# Swapping residues in an antibody Fv against a DUF1659 protein

The target was a DUF1659 domain-containing protein from Limosilactobacillus.

Target sequence: MVRQFKSGKIQLTMVSEAHPKGIKRTFNNVIADVEEEQITTLGHAIEALSGEQFSGANIINNDQVTFA

Starting Fv, with heavy (H:) and light (L:) chains each numbered sequentially: VH: QVQLVQSGAEVKKPGASVKVSCKASGYTFTNHIIHWVRQAPGQGLEWMGTIDAGNGETNYAQKFQGRVSMTRDTSTSTVYMELSSLRYEDTAVYYCARQMNIQLFPNLTMEINALDYWGQGTLVTVSS VL: QSVLTQPASVSGSPGQSITISCTGTSSDVEDLSFVSWYQQHPGKAPKLMIYEDDKRPSGVSSRFSGSKSGNTASLTISGLQAEDEADYYCFSALDDTTYVFGGGTKLTVL

The predicted pose of the binder on its target:
Amino acid sequence: MVRQFKSGKIQLTMVSEAHPKGIKRTFNNVIADVEEEQITTLGHAIEALSGEQFSGANIINNDQVTFA
Amino acid sequence: QVQLVQSGAEVKKPGASVKVSCKASGYTFTNHIIHWVRQAPGQGLEWMGTIDAGNGETNYAQKFQGRVSMTRDTSTSTVYMELSSLRYEDTAVYYCARQMNIQLFPNLTMEINALDYWGQGTLVTVSS
Amino acid sequence: QSVLTQPASVSGSPGQSITISCTGTSSDVEDLSFVSWYQQHPGKAPKLMIYEDDKRPSGVSSRFSGSKSGNTASLTISGLQAEDEADYYCFSALDDTTYVFGGGTKLTVL
Repeated sequence: MVRQFKSGKIQLTMVSEAHPKGIKRTFNNVIADVEEEQITTLGHAIEALSGEQFSGANIINNDQVTFA
Repeated sequence: QVQLVQSGAEVKKPGASVKVSCKASGYTFTNHIIHWVRQAPGQGLEWMGTIDAGNGETNYAQKFQGRVSMTRDTSTSTVYMELSSLRYEDTAVYYCARQMNIQLFPNLTMEINALDYWGQGTLVTVSS
Repeated sequence: QSVLTQPASVSGSPGQSITISCTGTSSDVEDLSFVSWYQQHPGKAPKLMIYEDDKRPSGVSSRFSGSKSGNTASLTISGLQAEDEADYYCFSALDDTTYVFGGGTKLTVL
């Protein structure tokens, strides 16, 4: 089995008065193995600039698997 | 100047396949997702699917699963949409459209759920 | 089958303001995602008018504005002009990988 990282995404859930249940802001072409501190730093930066509340994130890795 | 130029009109018989091309220019092709959207005569816009021009990943509307295939060629900056097992109701104008994004770094983009540039459309007519 | 509902048609007189609605019809527990709006004249490709609910791309007249409240997005056209006569579509994500257009609204300028 050969596993190869192909792509990564981060989705931040941002809450505001316009979106009280939250909406997702999606970042593409993210590195493999993103760490919690990297995600929270990004989330708080968006929060500080937009006035939205950072409430969570999804990390999405797309790995391709091939069999010899 | 951003442009999406599509291949010419096609006439096909039921049961055949059609492959429509969309050549991109004026921007970094591999940084954007391309959508395919169709419009039957007198009808509204219908979303068909997406292809990520950079990594080739596709997502299709459930209605077209099994009949649609989207590909790209990075060397020619071209995306393709192939629709197989054509029916009369597949008669439509087919559009390619570029998804908007904000490029934060050379390799990092933030998606915007909007289609900022559209191809001119390709009429596909399915008739016997 | 569209999960975004628009009125089939709206009309107004030159100089008036009109509003086109776009309502999510699913029983979701989530907010309606970001909405974008497209203008389409007959025989032409659609043109982006509003993105992320209320933002105007460069080159779009300030007569066009967008808003969203709850599960309903709205496109408002002020100072209605003859060239505004067109079809209008809203567009939004259904989930992380799929999208939908509203059924479209024909605007007639009387």

All structures and outcomes here were predicted by a model, and none was tested experimentally.

## 1. H:Thr109

The first variant swapped H:threonine 109 to aspartate. In CDR-H3, the threonine had made a backbone-to-backbone hydrogen bond with target Asn28.

Predicted binding was essentially unchanged, so the starting design remained the running best. Aspartate kept the bond, which needed no side-chain atoms.

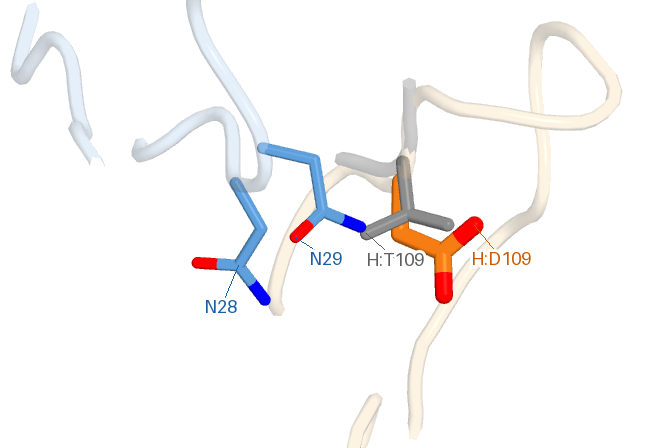
H:threonine 109 (old side chain, gray) to aspartate (new, orange), with target Asn28 and Asn29 (blue). Dashes in these pictures mark polar contacts in a single prediction; a bond that most other predictions lack is treated as absent in the text.

## 2. L:Glu30 and L:Asp31

Two CDR-L1 swaps came together: L:glutamate 30 to tryptophan and L:aspartate 31 to tryptophan. The glutamate had grazed target Lys21, while the aspartate had rested against target His19 and Lys21 and hydrogen-bonded to the backbone of Lys21 and Gly22.

The calculation was indifferent, and the pair was dropped. L:Trp30 stayed peripheral, and L:Trp31 lay against target Pro20 and Lys21. That packing may have offset the lost hydrogen bonds.

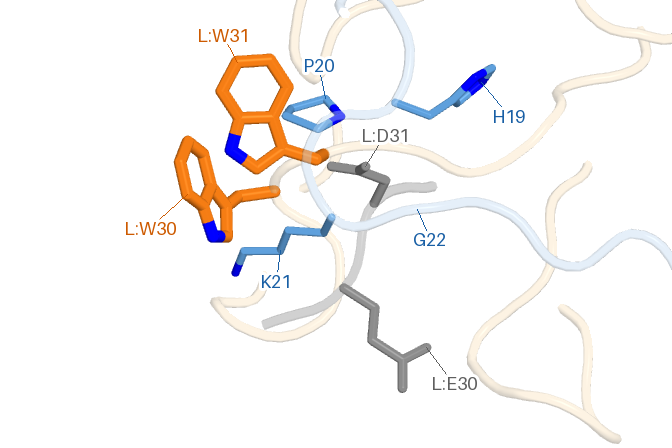
L:glutamate 30 and L:aspartate 31 to tryptophan, beside target His19 through Gly22.

## 3. H:Leu104 and H:Asn107

This variant combined H:leucine 104 to threonine with H:asparagine 107 to leucine, both in CDR-H3. H:Leu104 had leaned on target Phe27, and the backbone of H:Asn107 had hydrogen-bonded to target Asn29.

The pair was predicted to diminish binding and was discarded. The model could not place the binder reliably, leaving its contacts unknown. A small polar threonine may have covered Phe27 poorly, but neither swap was tried alone.

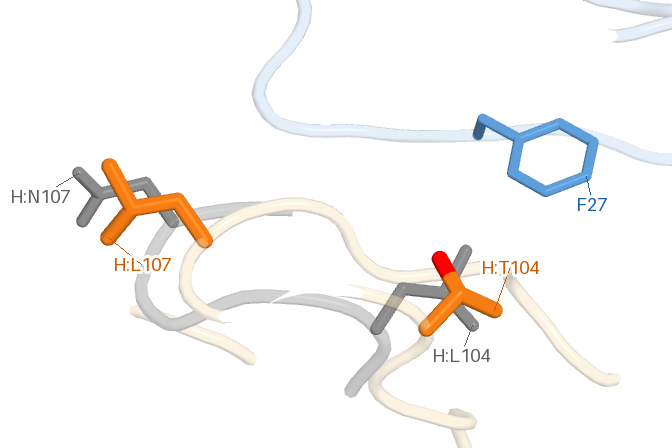
H:leucine 104 to threonine and H:asparagine 107 to leucine, with target Phe27.

## 4. L:Asp53

In CDR-L2, L:aspartate 53 to glutamine replaced a hydrogen-bond partner of target His19.

The predicted effect was negative, so aspartate stayed. Glutamine only brushed His19, and framework residue L:Lys68 also lost its hydrogen bond to that histidine. These losses apparently outweighed a new salt bridge between L:Glu30 and target Lys21.

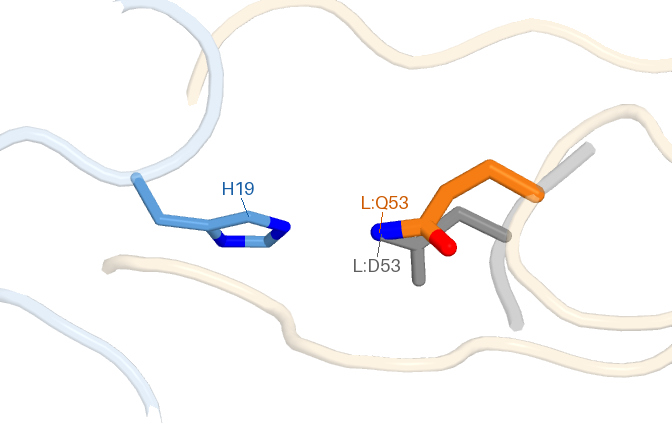
L:aspartate 53 to glutamine, beside target His19.

## 5. H:Met110

Next came H:methionine 110 to glutamine, at a CDR-H3 position that sat against target Phe27.

The calculation showed no real preference, and methionine was retained. Glutamine also reached Phe27, suggesting that a long polar side chain could supply this contact. Elsewhere, L:Glu30 gained a salt bridge to target Lys24, while L:Lys68 lost its packing against target His19.

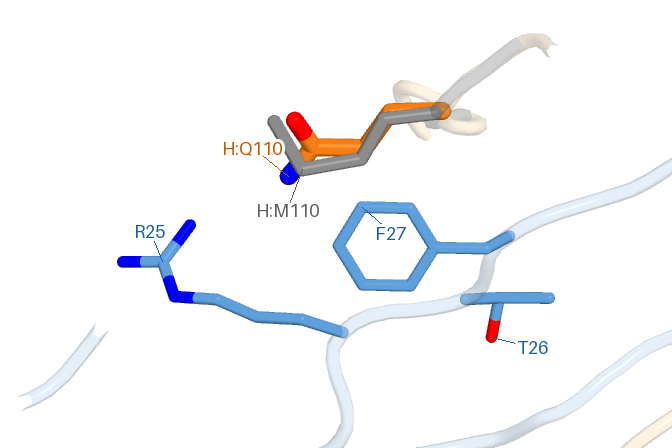
H:methionine 110 to glutamine, with target Arg25, Thr26 and Phe27.

## 6. H:Leu108 and L:Asp31

H:leucine 108 to valine was paired with L:aspartate 31 to leucine. The CDR-H3 leucine had skimmed target Asn28, Asn29 and Val30, and the aspartate had held the target loop from His19 to Gly22.

The predicted effect was neutral, and neither swap was kept. H:Val108 remained marginal, L:Leu31 made no consistent contact, and L:Phe34 gained packing against target His19, perhaps in compensation.

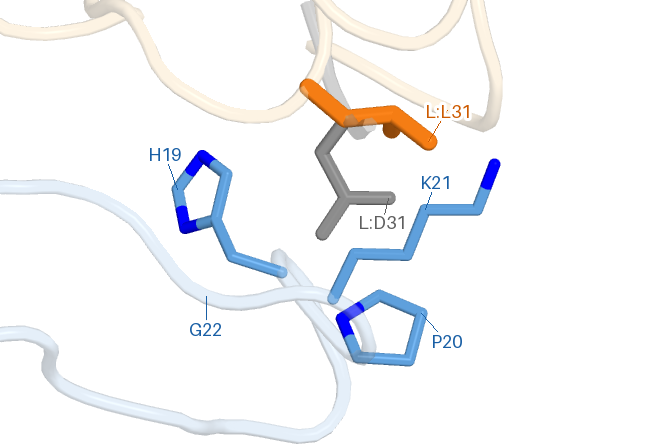
L:aspartate 31 to leucine, with target His19 through Gly22.

## 7. H:Leu104 and L:Asp31

Here the swaps were H:leucine 104 to phenylalanine and L:aspartate 31 to serine. The old residues had contacted target Phe27 and the target's His19 loop, respectively.

Predicted binding hardly moved, and the running best stood. H:Phe104 still met Phe27, as suited a large hydrophobic residue, while L:Ser31 only grazed target Ala18, His19 and Pro20. A salt bridge from H:Glu57 to target Lys9 and packing of L:Phe34 against His19 may have balanced the loss.

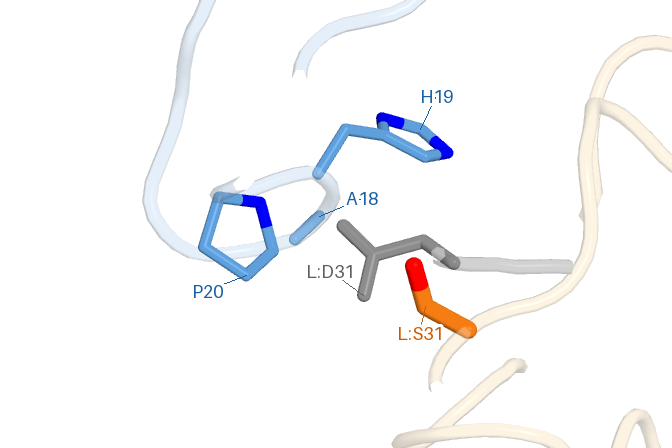
L:aspartate 31 to serine near target Ala18, His19 and Pro20, with the old binder overlaid on the new pose.

## 8. H:Asn107 and L:Glu30

H:asparagine 107 to serine accompanied L:glutamate 30 to glutamine. The asparagine's backbone had bonded to target Asn29, and the glutamate had lightly touched target Lys21.

Neither favored nor disfavored by the calculation, the variant was set aside. Both contacts persisted, probably because neither depended much on the side chain, and L:Phe34 again reached target His19.

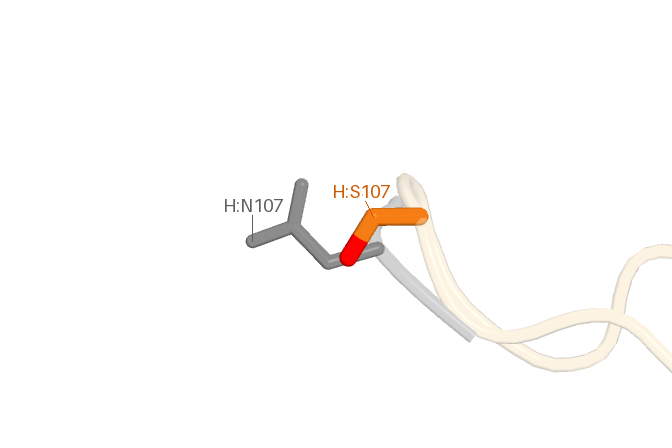
H:asparagine 107 to serine, with no target residue near enough to show.

## 9. L:Glu30

The swap of L:glutamate 30 to tyrosine revisited the glancing contact with target Lys21.

It made little predicted difference and was not adopted. Tyrosine engaged Lys21 just as faintly, while L:Phe34 picked up target His19. Position L:30 seemed too peripheral for its chemistry to matter much.

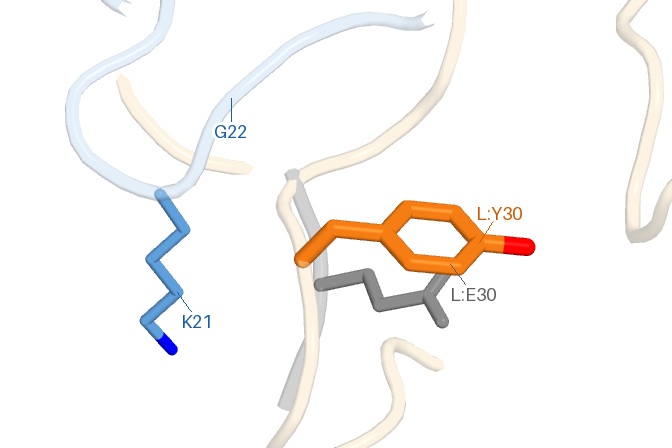
L:glutamate 30 to tyrosine, near target Lys21 and Gly22.

## 10. H:Thr109

H:threonine 109 to histidine changed the residue whose backbone paired with that of target Asn28.

This swap was predicted to boost binding, and the variant became the running best. Histidine kept the same backbone bond and added no other, so the contacts did not explain the gain.

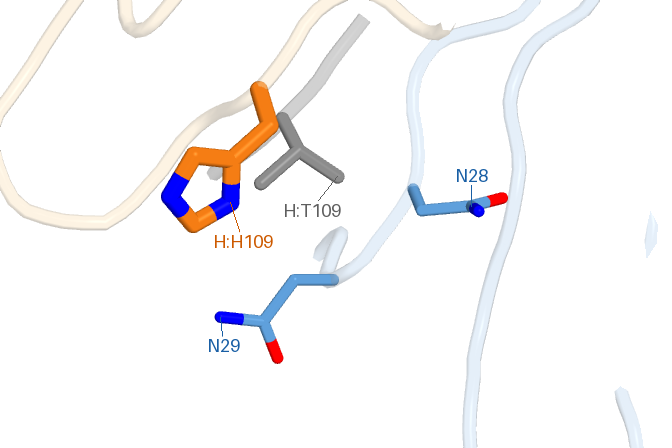
H:threonine 109 to histidine, with target Asn28 and Asn29.

## 11. H:Glu57

In CDR-H2, the swap was H:glutamate 57 to tyrosine. The glutamate had hydrogen-bonded to target Ser7 and Asn62 in the starting design, but only brushed target Ser7 and Lys9 in the running best.

The calculation strongly disfavored the variant, which was rejected. No dependable binding geometry emerged. A bulky ring or the loss of negative charge near Lys9 may have been responsible, though such faint contacts did not account for so large a drop.

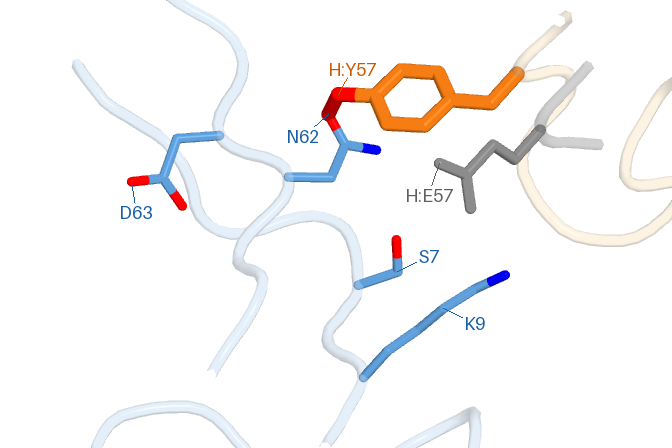
H:glutamate 57 to tyrosine, with target Ser7, Lys9, Asn62 and Asp63.

## 12. H:Met110

H:methionine 110 to glutamate again replaced a side chain lying against target Phe27.

The predicted effect was positive, and H:Glu110 joined H:His109 in the running best. Glutamate preserved the Phe27 contact and formed a salt bridge with target Arg25, while H:Glu111 recovered its original salt bridge to target Lys9. Since the similarly shaped glutamine had made no difference earlier, charge was the likely advantage.

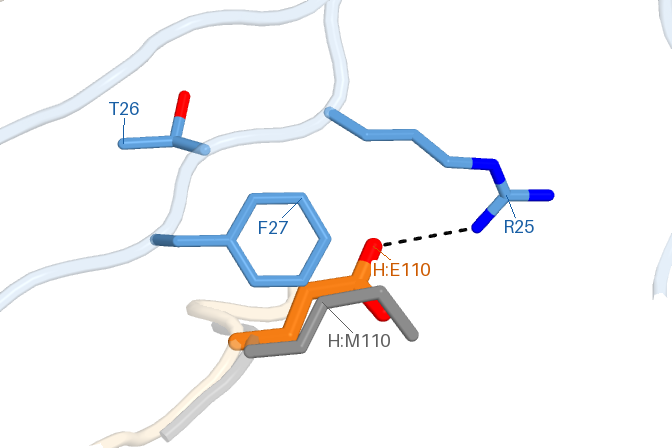
H:methionine 110 to glutamate, with target Arg25, Thr26 and Phe27.

## 13. L:Asp31

L:aspartate 31 to alanine was tried alone. The aspartate had packed against target His19 and Lys21 and bonded to the backbone of Lys21 and Gly22, by now also pairing its own backbone with Gly22.

Alanine was predicted to diminish binding, so aspartate remained. It scarcely reached Lys21, and L:Ser27 lost a backbone hydrogen bond to that residue. Lost hydrogen bonds plausibly caused the drop. The earlier neutral replacements here had come in a different background, with second swaps and new contacts that could have masked a cost.

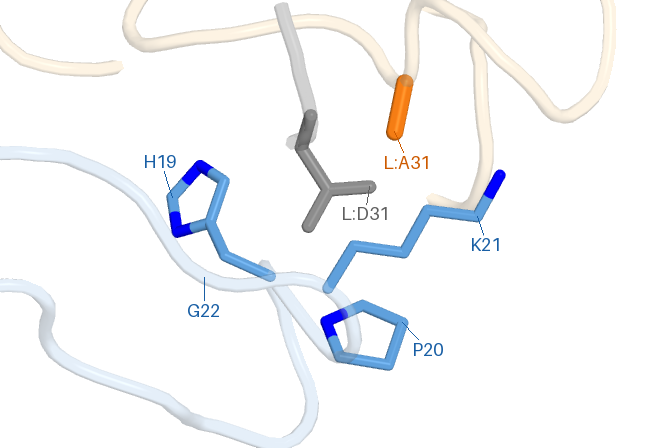
L:aspartate 31 to alanine, beside target His19 through Gly22.

## 14. H:Asn107 and L:Phe34

This variant joined H:asparagine 107 to lysine with L:phenylalanine 34 to tryptophan. In the running best, the asparagine had only skimmed target Asn28 and Asn29, and the CDR-L1 phenylalanine had covered target Ile23 and Arg25.

The pair was favored by the calculation and carried forward. The backbone of H:Lys107 bonded to Asn29. L:Trp34 kept the old contacts, added target His19 and hydrogen-bonded to the backbone of target Lys24, although L:Asp31 lost its backbone pairing with target Gly22. Tryptophan's larger ring and NH donor offered a plausible explanation, but the two contributions were not separated.

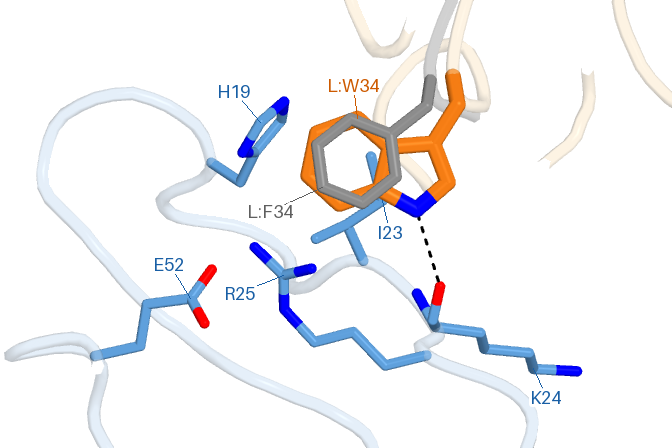
L:phenylalanine 34 to tryptophan, among target His19, Ile23, Lys24, Arg25 and Glu52.

## 15. H:Asp52 and H:Leu108

H:aspartate 52 to glutamate came with H:leucine 108 to methionine. The CDR-H2 aspartate had lacked any stable target contact, and the leucine had grazed target Phe27, Asn28 and Val30.

Together they were predicted to boost binding, and both entered the running best. H:Glu52 formed a salt bridge with target Lys9, H:Met108 settled against Phe27, and H:Glu111 shifted its packing from Asn28 to Lys9. Extra reach may have helped at either swapped position, or at both.

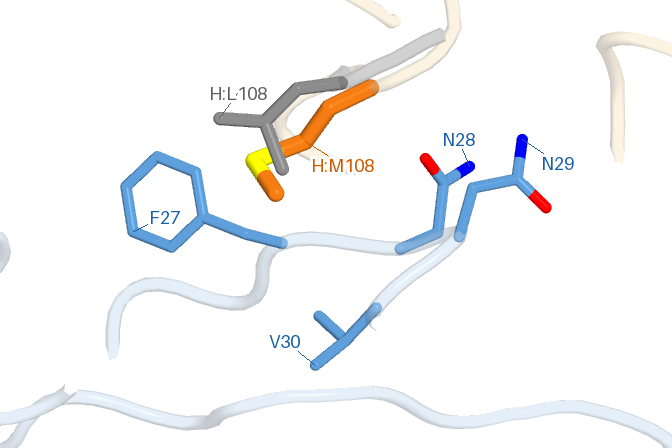
H:leucine 108 to methionine, with target Phe27 through Val30.

## 16. L:Asp28

In CDR-L1, L:aspartate 28 to glutamine altered a residue just within reach of target Lys21.

The predicted effect was negligible, and the swap was left out. Glutamine found no lasting contact. L:Asp31 lost its packing against target His19 and its bond to the Lys21 backbone, while H:Glu111 regained packing against target Asn28, possibly evening things out.

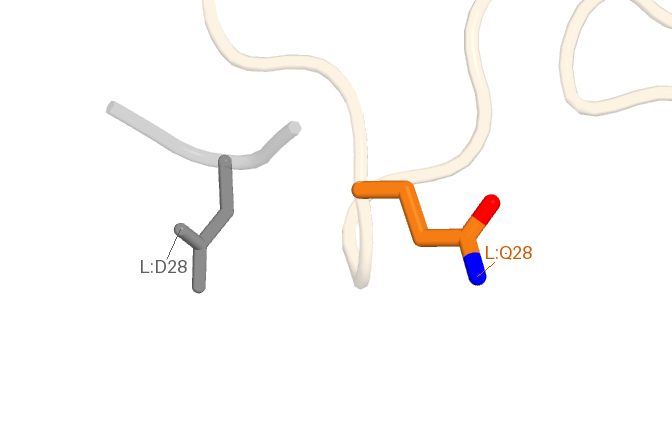
L:aspartate 28 to glutamine, with the old binder overlaid on the new pose and no target residue near enough to show.

## What the predictions favored

Variant 15 was the best overall, with a confidently modelled interface and far better predicted binding than the start. It carried H:Glu52, H:Lys107, H:Met108, H:His109, H:Glu110 and L:Trp34.

Final sequence: VH: QVQLVQSGAEVKKPGASVKVSCKASGYTFTNHIIHWVRQAPGQGLEWMGTIEAGNGETNYAQKFQGRVSMTRDTSTSTVYMELSSLRYEDTAVYYCARQMNIQLFPKMHEEINALDYWGQGTLVTVSS VL: QSVLTQPASVSGSPGQSITISCTGTSSDVEDLSWVSWYQQHPGKAPKLMIYEDDKRPSGVSSRFSGSKSGNTASLTISGLQAEDEADYYCFSALDDTTYVFGGGTKLTVL

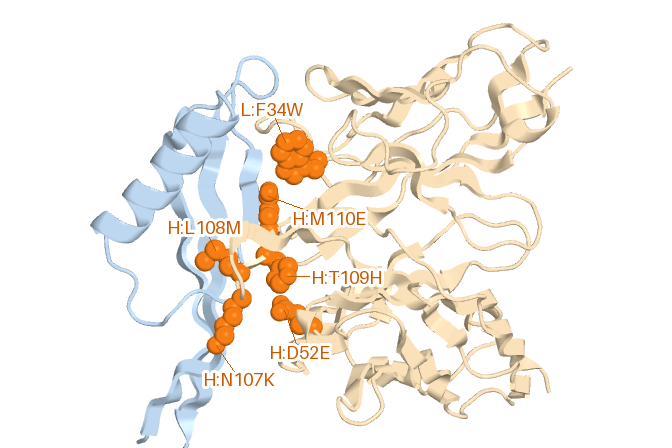
The final complex, with the target pale blue, the binder pale orange and the changed side chains as orange spheres.

The predictions favored acidic side chains that reached the target's positive charges: H:Glu52 and H:Glu111 for Lys9, H:Glu110 and L:Glu52 for Arg25, and L:Asp96 for Lys24. L:Lys55 left a like charge near target Arg25, but no variant tested it.

CDR-H3 paired its backbone with target Asn28 and Thr26 through H:109 and H:111, with histidine preferred at H:109 for unclear reasons. Target Phe27 was covered by sizeable hydrophobic residues at H:104 and H:108 and by H:Glu110. Around target His19, the favored design combined a large aromatic hydrogen-bond donor at L:34 with the polar partners L:Asp31, L:Asp53 and L:Lys68.

The calculation argued against tyrosine at H:57 above all, and also against alanine at L:31, glutamine at L:53, and threonine at H:104 combined with leucine at H:107. Swaps at the peripheral L:28 and L:30 brought no predicted gain.